# Shaping a minibinder for an FeS assembly SUF system protein

The target was an FeS assembly SUF system protein from Ignavibacteriota, or possibly one domain of it.

Target sequence: MRINYKQQQLIDDLFDHIKKKYPEIILKNLDVSPDDPEHIWINVIADMDEDKEIEMMEYSAELEADLLLDYGYRISIMPENPNAVYC

Starting minibinder: REEREEIAEEFLERFEEALDEMAENFSERLRDSFASVFRKMARRVRDSDDGDEEDFRRKLEEIIAKLLEVAKARARRLFWRRARRRRRRQ

This is the structural model for those sequences.
Amino acid sequence: MRINYKQQQLIDDLFDHIKKKYPEIILKNLDVSPDDPEHIWINVIADMDEDKEIEMMEYSAELEADLLLDYGYRISIMPENPNAVYC
Amino acid sequence: REEREEIAEEFLERFEEALDEMAENFSERLRDSFASVFRKMARRVRDSDDGDEEDFRRKLEEIIAKLLEVAKARARRLFWRRARRRRRRQ
């Protein structure tokens, strides 16, 4: 995976903004989309209910749109449920 | 203008048709959330864009591609929730 210095800054800033509002998220890893090698996924573990997950997704979408419009980078927060939840 | 709104509606319909191919895994709330996100992103493009309608369409195509990739990842995670949505045993 190739991430330049500017992308790394934007990734860190985006995660920090989301973490500040939703402190329960935990950074898991970074991935590249299999369909688009320029699209970076920030995988986060989000132990929260579905209503809160949707709210976080809408909040992060506004920030992600700014990154796309201002810098041309595709970076997305991708929440995952912990496997221990309700199997 | 009003033409930009009509264009955004056409793109929303295309997005929702693609989500319908995944809809067996999505709740209605999740589908509504993706539609809401698309509307928010389209509004930001409209408000910040000085360009022609062709530039507007191009940016909407990028938004659809981004949102479909997110939806695909979310559909995979929801597979586990649907498998146990009403797993009552006899």
């Amino acid at each position: 995976m190739r991430i330049n210095y500017k992308q790394q800054q934007l990734i860190d800033d985006l995660f920090d903004h989301i973490k500040k509002k939703y402190p329960e998220i935990i950074l898991k890893n970074l991935d590249v989309s299999p369909d688009d090698p320029e699209h970076i996924w920030i995988n986060v573990i989000a132990d929260m209910d579905e209503d809160k997950e949707i709210e976080m997704m809408e909040y992060s979408a506004e920030l992600e749109a700014d990154l796309l419009l201002d810098y041309g980078y595709r970076i997305s927060i991708m929440p995952e449920n912990p496997n221990a939840v309700y199997c | 203008r009003e033409e930009r709104e009509e264009i955004a509606e056409e793109f929303l319909e295309r997005f929702e048709e693609a989500l319908d191919e995944m809809a067996e895994n999505f709740s209605e709330r999740l589908r509504d959330s993706f539609a809401s996100v698309f509307r928010k992103m389209a509004r930001r493009v409209r408000d910040s864009d000085d360009g022609d309608e062709e530039d507007f369409r191009r940016k909407l195509e990028e938004i659809i591609a981004k949102l479909l990739e997110v939806a695909k990842a979310r559909a995979r995670r929801l597979f586990w929730r649907r498998a146990r949505r009403r797993r009552r045993r006899q």

All structures and binding effects described here were computed, and none was measured in an experiment.

## Charged positions on helices 2 and 3

The first variant, R29D in the binder's helix 2, was predicted to bind more weakly than the starting design. It replaced a long, positive side chain with a short, negative one. Neither design could be placed reliably on the target, so no particular contact explained the loss.

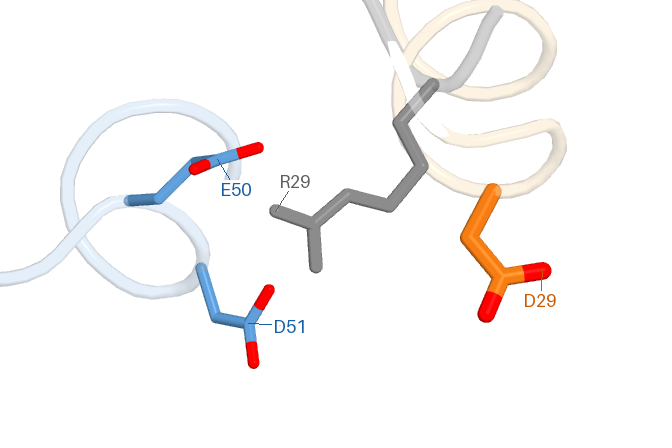
R29D near the target's E50 and D51, with the old side chain in gray, the new one in orange and target residues in blue. Only one of the repeated predictions is pictured each time, with dashes for its possible hydrogen bonds; the discussion ignores those that don't recur across predictions.

R29Y put an aromatic ring at the same position and also came out behind in the prediction. The binding geometry was still uncertain, though both changes had removed a positive charge, which may have mattered.

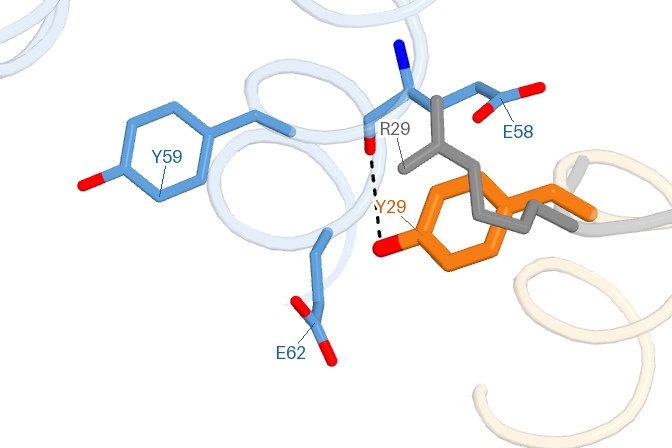
R29Y with the target's E58, Y59 and E62, the old binder overlaid on the new pose.

With R74V, in the binder's helix 3, predicted affinity fell. Valine has neither arginine's reach nor its charge, but without a dependable model of the complex the cause remained open.

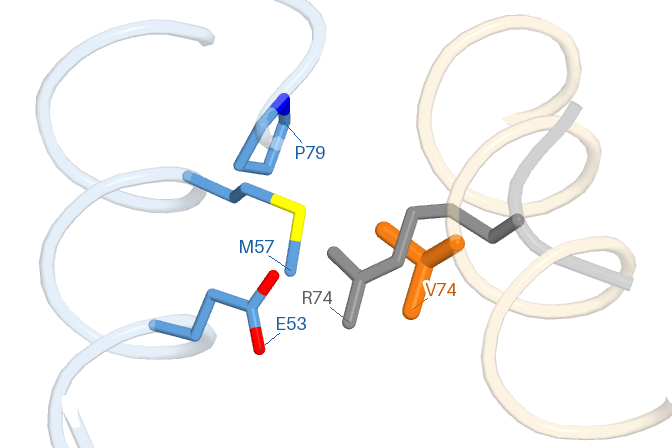
R74V beside the target's E53, M57 and P79.

E69K reversed a charge on helix 3, and the predicted effect was negative. Again there were no trustworthy contacts to interpret. Simply adding positive charge was not enough, and the starting sequence remained the best design so far.

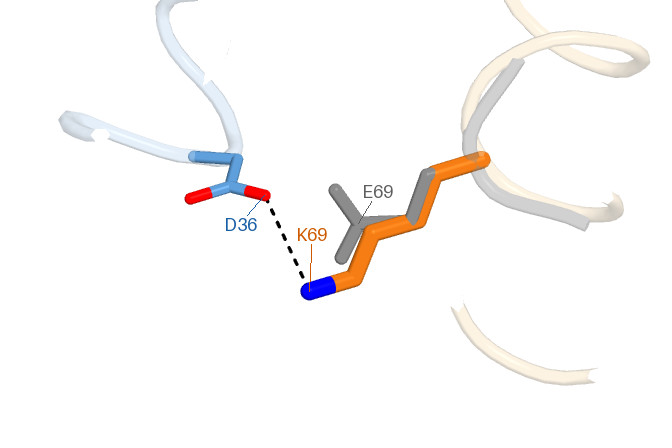
E69K with the target's D36, the old binder overlaid on the new pose.

K40R, in helix 2, was predicted to bind more tightly and became the best design so far. The binder now took up a well-defined position, with its R40 forming salt bridges to the target's E62 and D66 and a hydrogen bond to the backbone of E62. Lysine carries the same charge, but arginine's broad guanidinium group can donate hydrogen bonds to several partners at once, which probably suited these acids on neighboring helical turns.

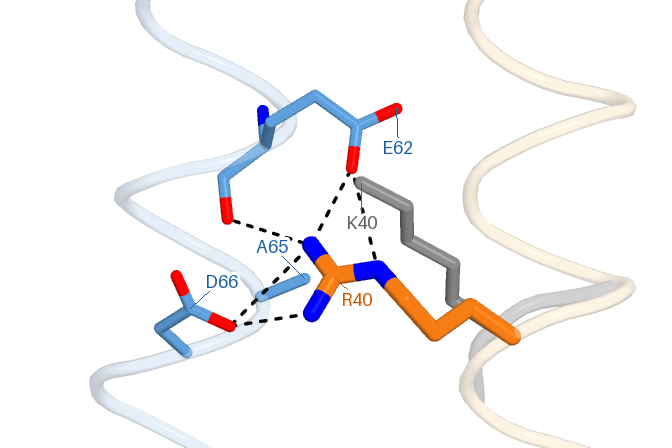
K40R with the target's E62, A65 and D66, the old binder overlaid on the new pose.

## Around the target's I54 and D35

On this new background, R29Q made predicted affinity fall sharply. The binder's R29 had rested against the target's I54 and E58 and formed a salt bridge with E58. Glutamine is shorter and neutral, and with it the binder's placement became uncertain again. Together with the aspartate and tyrosine results, this suggested that the position needed arginine's charge, its reach, or both.

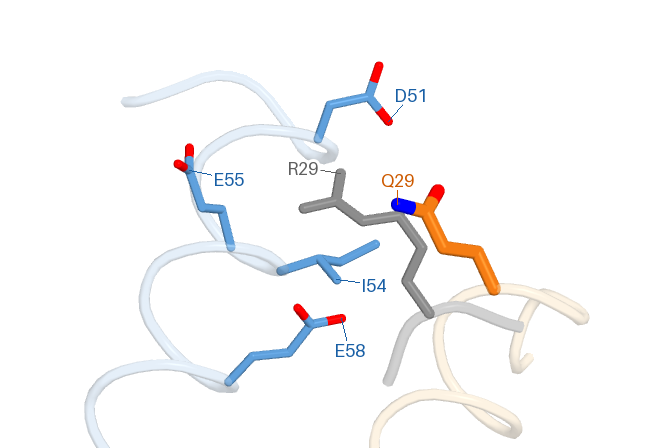
R29Q among the target's D51, I54, E55 and E58.

L78Y, in helix 3, came out behind in the prediction. The leucine had leaned against the target's E50, whereas the tyrosine variant could not be positioned with confidence. The larger ring may have been hard to accommodate in that arrangement.

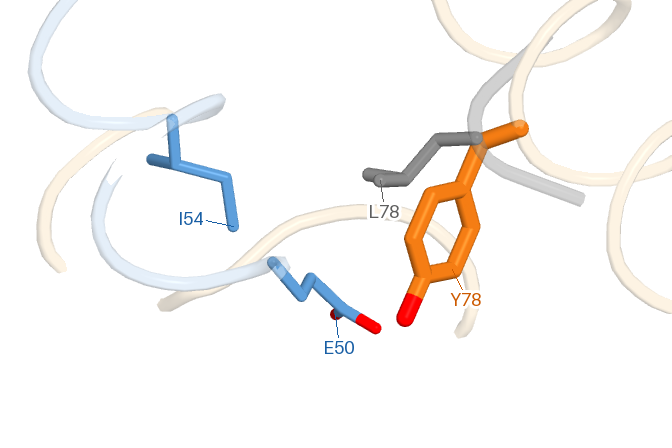
L78Y with the target's E50 and I54, the variant overlaid on the earlier design's pose.

Predicted affinity rose with E69D, and the change was carried forward. The binder's E69 had made a salt bridge to the target's R74 and a hydrogen bond to its S33, but also sat close to the target's negative D35 and D36. The shorter aspartate kept the salt bridge and gave up the hydrogen bond. It stayed near D35, though no longer pressed against it or close to D36. Reduced repulsion was a plausible reason for the gain, and the lysine tried earlier could not have made that salt bridge.

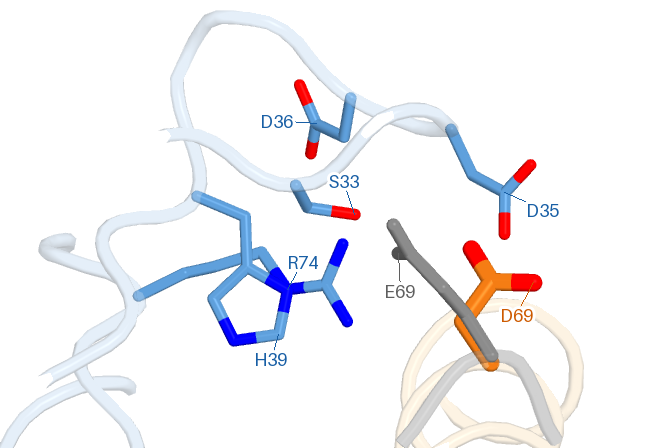
E69D among the target's S33, D35, D36, H39 and R74.

L78Y was tried again with E69D in place, and the variant was predicted to bind more weakly. Here the leucine had touched the target's E50, I54 and M57, while tyrosine found no lasting partner. The binder moved, gaining contacts such as that of its F34 with the target's M57, but losing the salt bridge from its R29 to the target's E58 and the backbone hydrogen bond made by its R40. The cost may therefore have been spread across the interface.

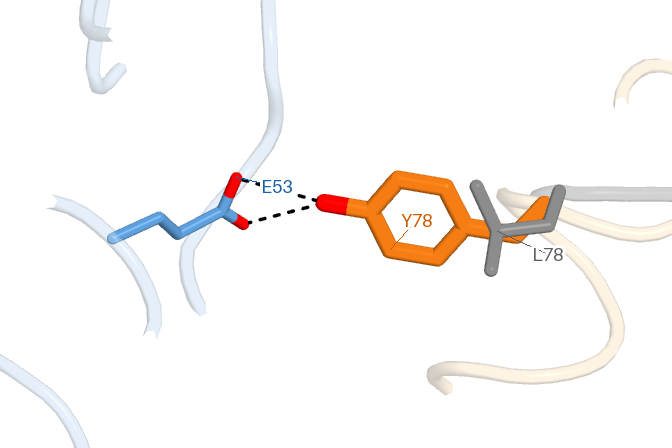
L78Y with the target's E53, the old binder overlaid on the new pose.

## Positions 70 and 74 and the binder's loops

One variant combined S27Q, R29I and R74K and came out far behind in the prediction. The binder's loop residue 27 lost a glancing contact with the target's I54, and its I29 still touched I54 but could not form a salt bridge with the target's E58. Lysine at binder position 74 kept arginine's salt bridge to the target's E64 and hydrogen bond to the I77 backbone, but lost the one to the M57 backbone. Earlier results made R29I a suspect, although the blame could not be divided among the changes.

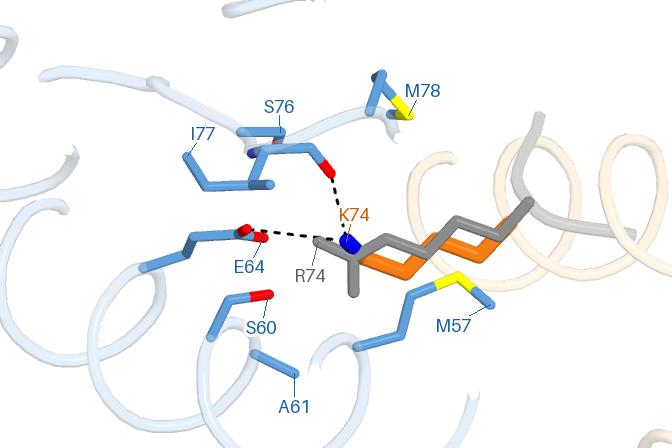
R74K among the target's M57, S60, A61, E64, S76, I77 and M78.

R86G, in the binder's tail, had a positive predicted effect and was kept. Neither arginine nor glycine engaged the target consistently, so direct contacts did not explain it. Nearby, the binder's R77 gained contact with the target's Y86, and its R81 with the target's N81, hinting at an indirect effect.

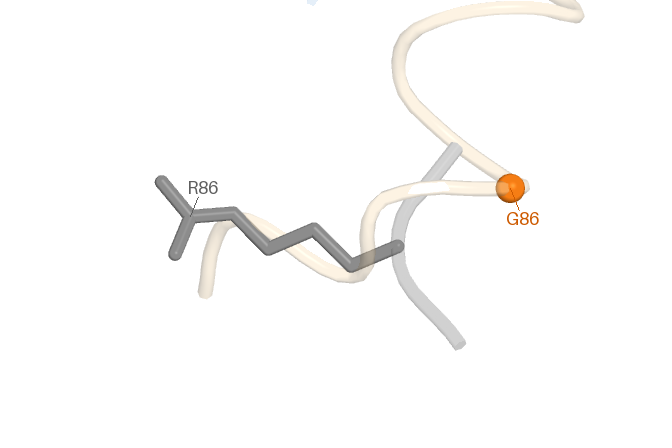
R86G with the old binder overlaid on the new pose and no target residue near enough to draw.

R74L was predicted to bind much more weakly. Leucine preserved the contact with the target's M57, but lost arginine's salt bridge to the target's E64 and hydrogen bond to the I77 backbone. The binder's K66 picked up E64, while its R29 and L30 lost packing contacts. As valine had also fared poorly here, a purely hydrophobic side chain seemed insufficient.

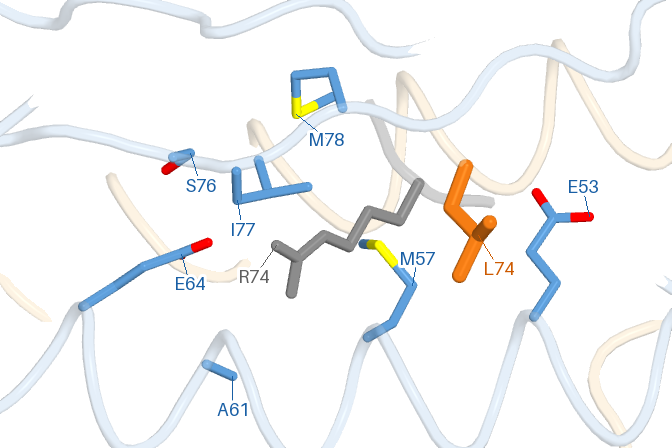
R74L among the target's E53, M57, A61, E64, S76, I77 and M78.

V70L added a single carbon to a helix 3 side chain, and predicted affinity fell steeply. Valine had lightly brushed the target's H39, R74, S76 and M78, while leucine grazed the target's E64 and M78. The binder's R29, L78 and R81 each lost a contact, though R81 gained a salt bridge to the target's E50. Such faint local contacts explained little, but the extra bulk may have altered how the helix sat.

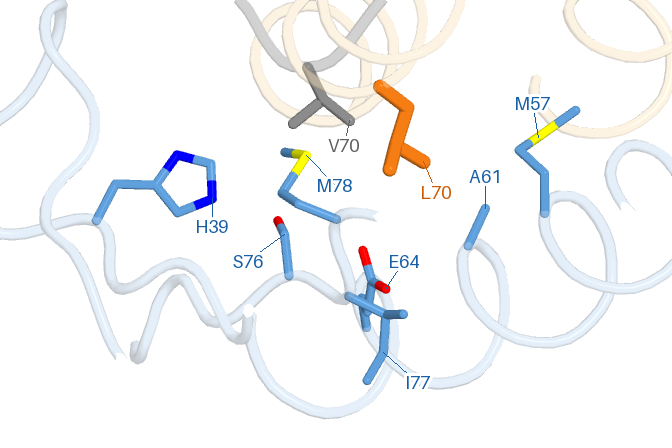
V70L among the target's H39, M57, A61, E64, S76, I77 and M78.

## Along the target's acidic helix

E17R, S33A and D47E together came out ahead in the prediction, and all were carried forward. Binder positions 17, in helix 1, and 47, in helix 2, had no persistent target contact before or after. At binder position 33, serine had touched the target's E58, whereas alanine met its I54, a natural partner for a methyl group.

The binder also settled differently. Its R29 switched salt bridges from the target's E58 to D51, its F34 reached the target's M57, and its S36 hydrogen-bonded to E58, while its R40 lost the hydrogen bond to the target's backbone. S33A was the only change directly at the interface, but no variant tested it alone.

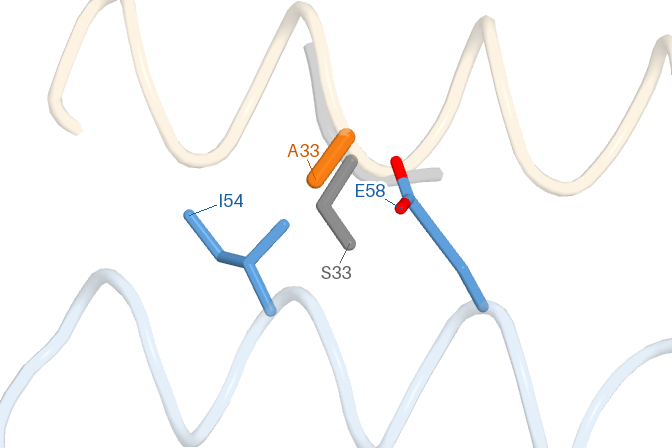
S33A with the target's I54 and E58, the old binder overlaid on the new pose.

With S48K, further along helix 2, predicted affinity rose, giving a new best design so far. Serine had only skimmed the target's L69. Lysine lay against that leucine and formed salt bridges with the target's D66 and D70. Both parts of the side chain appeared useful, the hydrocarbon stem for covering a nonpolar surface and the charged tip for reaching the acids beside it.

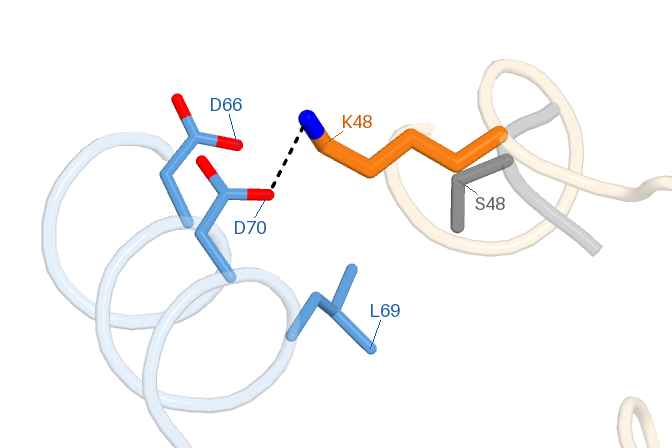
S48K beside the target's D66, L69 and D70.

## Helix 3 and the loop before helix 2

V70L was repeated on the updated design, with a strongly negative predicted effect. Valine now sat against the target's M78, and leucine touched both S76 and M78. Other helix 3 residues gained contacts too, but on helix 2 the binder's S36 lost its packing with the target's E58, and its R40 lost a salt bridge to the same residue. Extra contact on one helix may have come at the expense of the other.

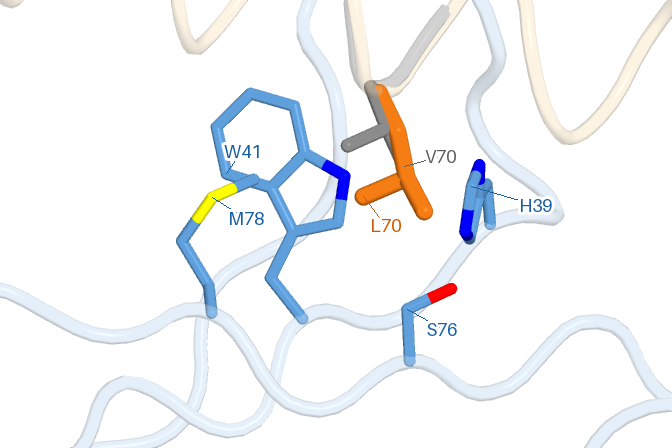
V70L among the target's H39, W41, S76 and M78.

R77Q left predicted affinity about the same and was not adopted. The binder's R77 had formed a salt bridge with the target's E80, while glutamine only just reached the target's P79. That salt bridge apparently added little, as is common for ion pairs that compete with water.

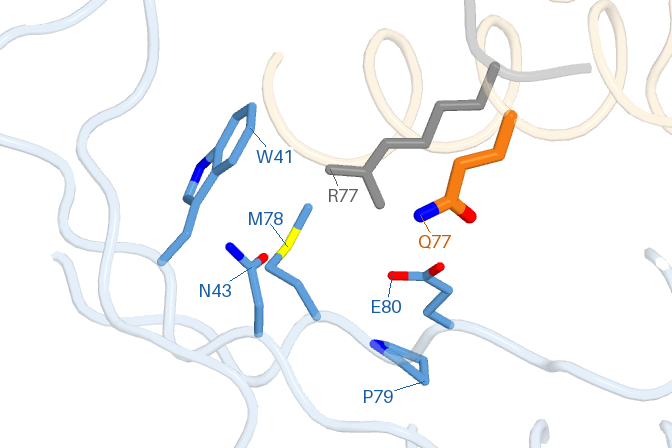
R77Q among the target's W41, N43, M78, P79 and E80.

L78Y, on this background, came out level in the prediction and was set aside. By now neither leucine nor tyrosine held a stable contact with the target, and the variant's only new contact was between the binder's R84 and the target's V85. The change had been costly when leucine was part of the interface, so its effect seemed to depend on how the binder sat.

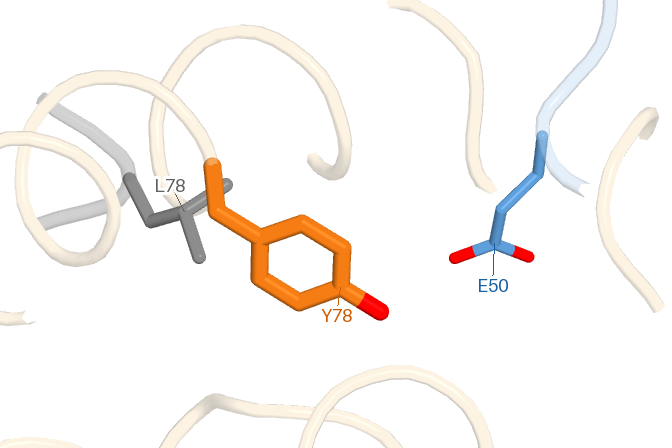
L78Y near the target's E50.

S27P, in the loop leading into helix 2, was predicted to bind far more weakly. Serine had made slight contact with the target's E50, and proline instead settled against the target's I54. The binder was displaced: despite some new contacts, its A33 left I54, its F34 left the target's M57, and its S36 lost the hydrogen bond to the target's E58. Proline's rigid backbone may have redirected the start of the helix.

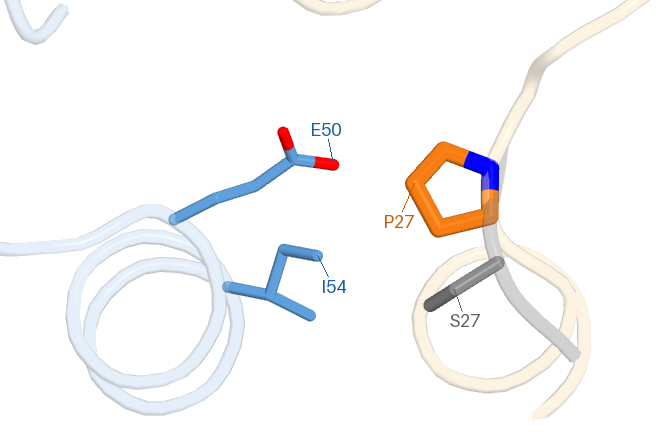
S27P with the target's E50 and I54, the old binder overlaid on the new pose.

## The whole interface

The best design overall carried E17R, S33A, K40R, D47E, S48K, E69D and R86G. It had a confidently modelled interface and was predicted to bind far more tightly than the starting design.

Final sequence: REEREEIAEEFLERFERALDEMAENFSERLRDAFASVFRRMARRVREKDDGDEEDFRRKLEEIIAKLLDVAKARARRLFWRRARRGRRRQ

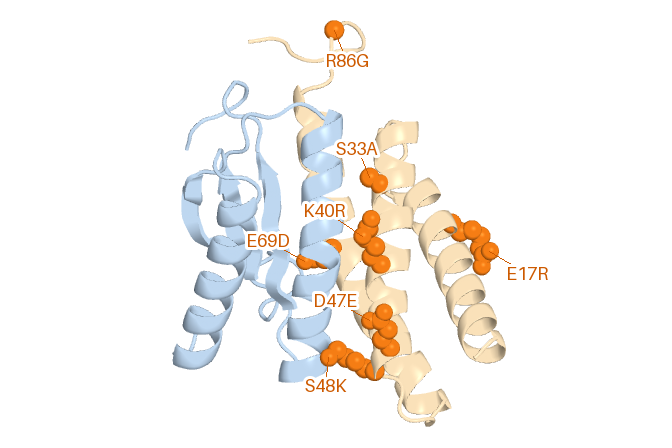
The final complex, with the target in pale blue, the binder in pale orange and side chains that differ from the start as orange spheres.

The predictions favored long, positive side chains along helix 2, facing the target's acidic helix. In the final model, the binder's R29 paired with the target's D51, its R40 with E58 and E62, and its K48 with D66 and D70. Single changes supported each of these residues. The binder's R43 and R44 added further salt bridges, and its nonpolar A33, F34, V37, M41 and V45 covered the target's I54, M57, A61, A65 and L69, though none of those was tested alone.

On helix 3, the predictions favored a compact valine at position 70 against the target's M78, and a short aspartate at 69, which ended up hydrogen-bonded to the target's S33 and H39. They also preferred arginine at 74, which finally paired with the target's E53 while the binder's K66 held the target's E64. Binder position 77 tolerated glutamine, and 78 tolerated tyrosine only once it had left the interface.

The changes to avoid, according to these predictions, were replacing the binder's R29 or R74, enlarging V70 to leucine, putting proline at 27 and reversing the charge at 69. Positive charge looked most useful where a side chain could reach the target's acids while leaving both helices seated.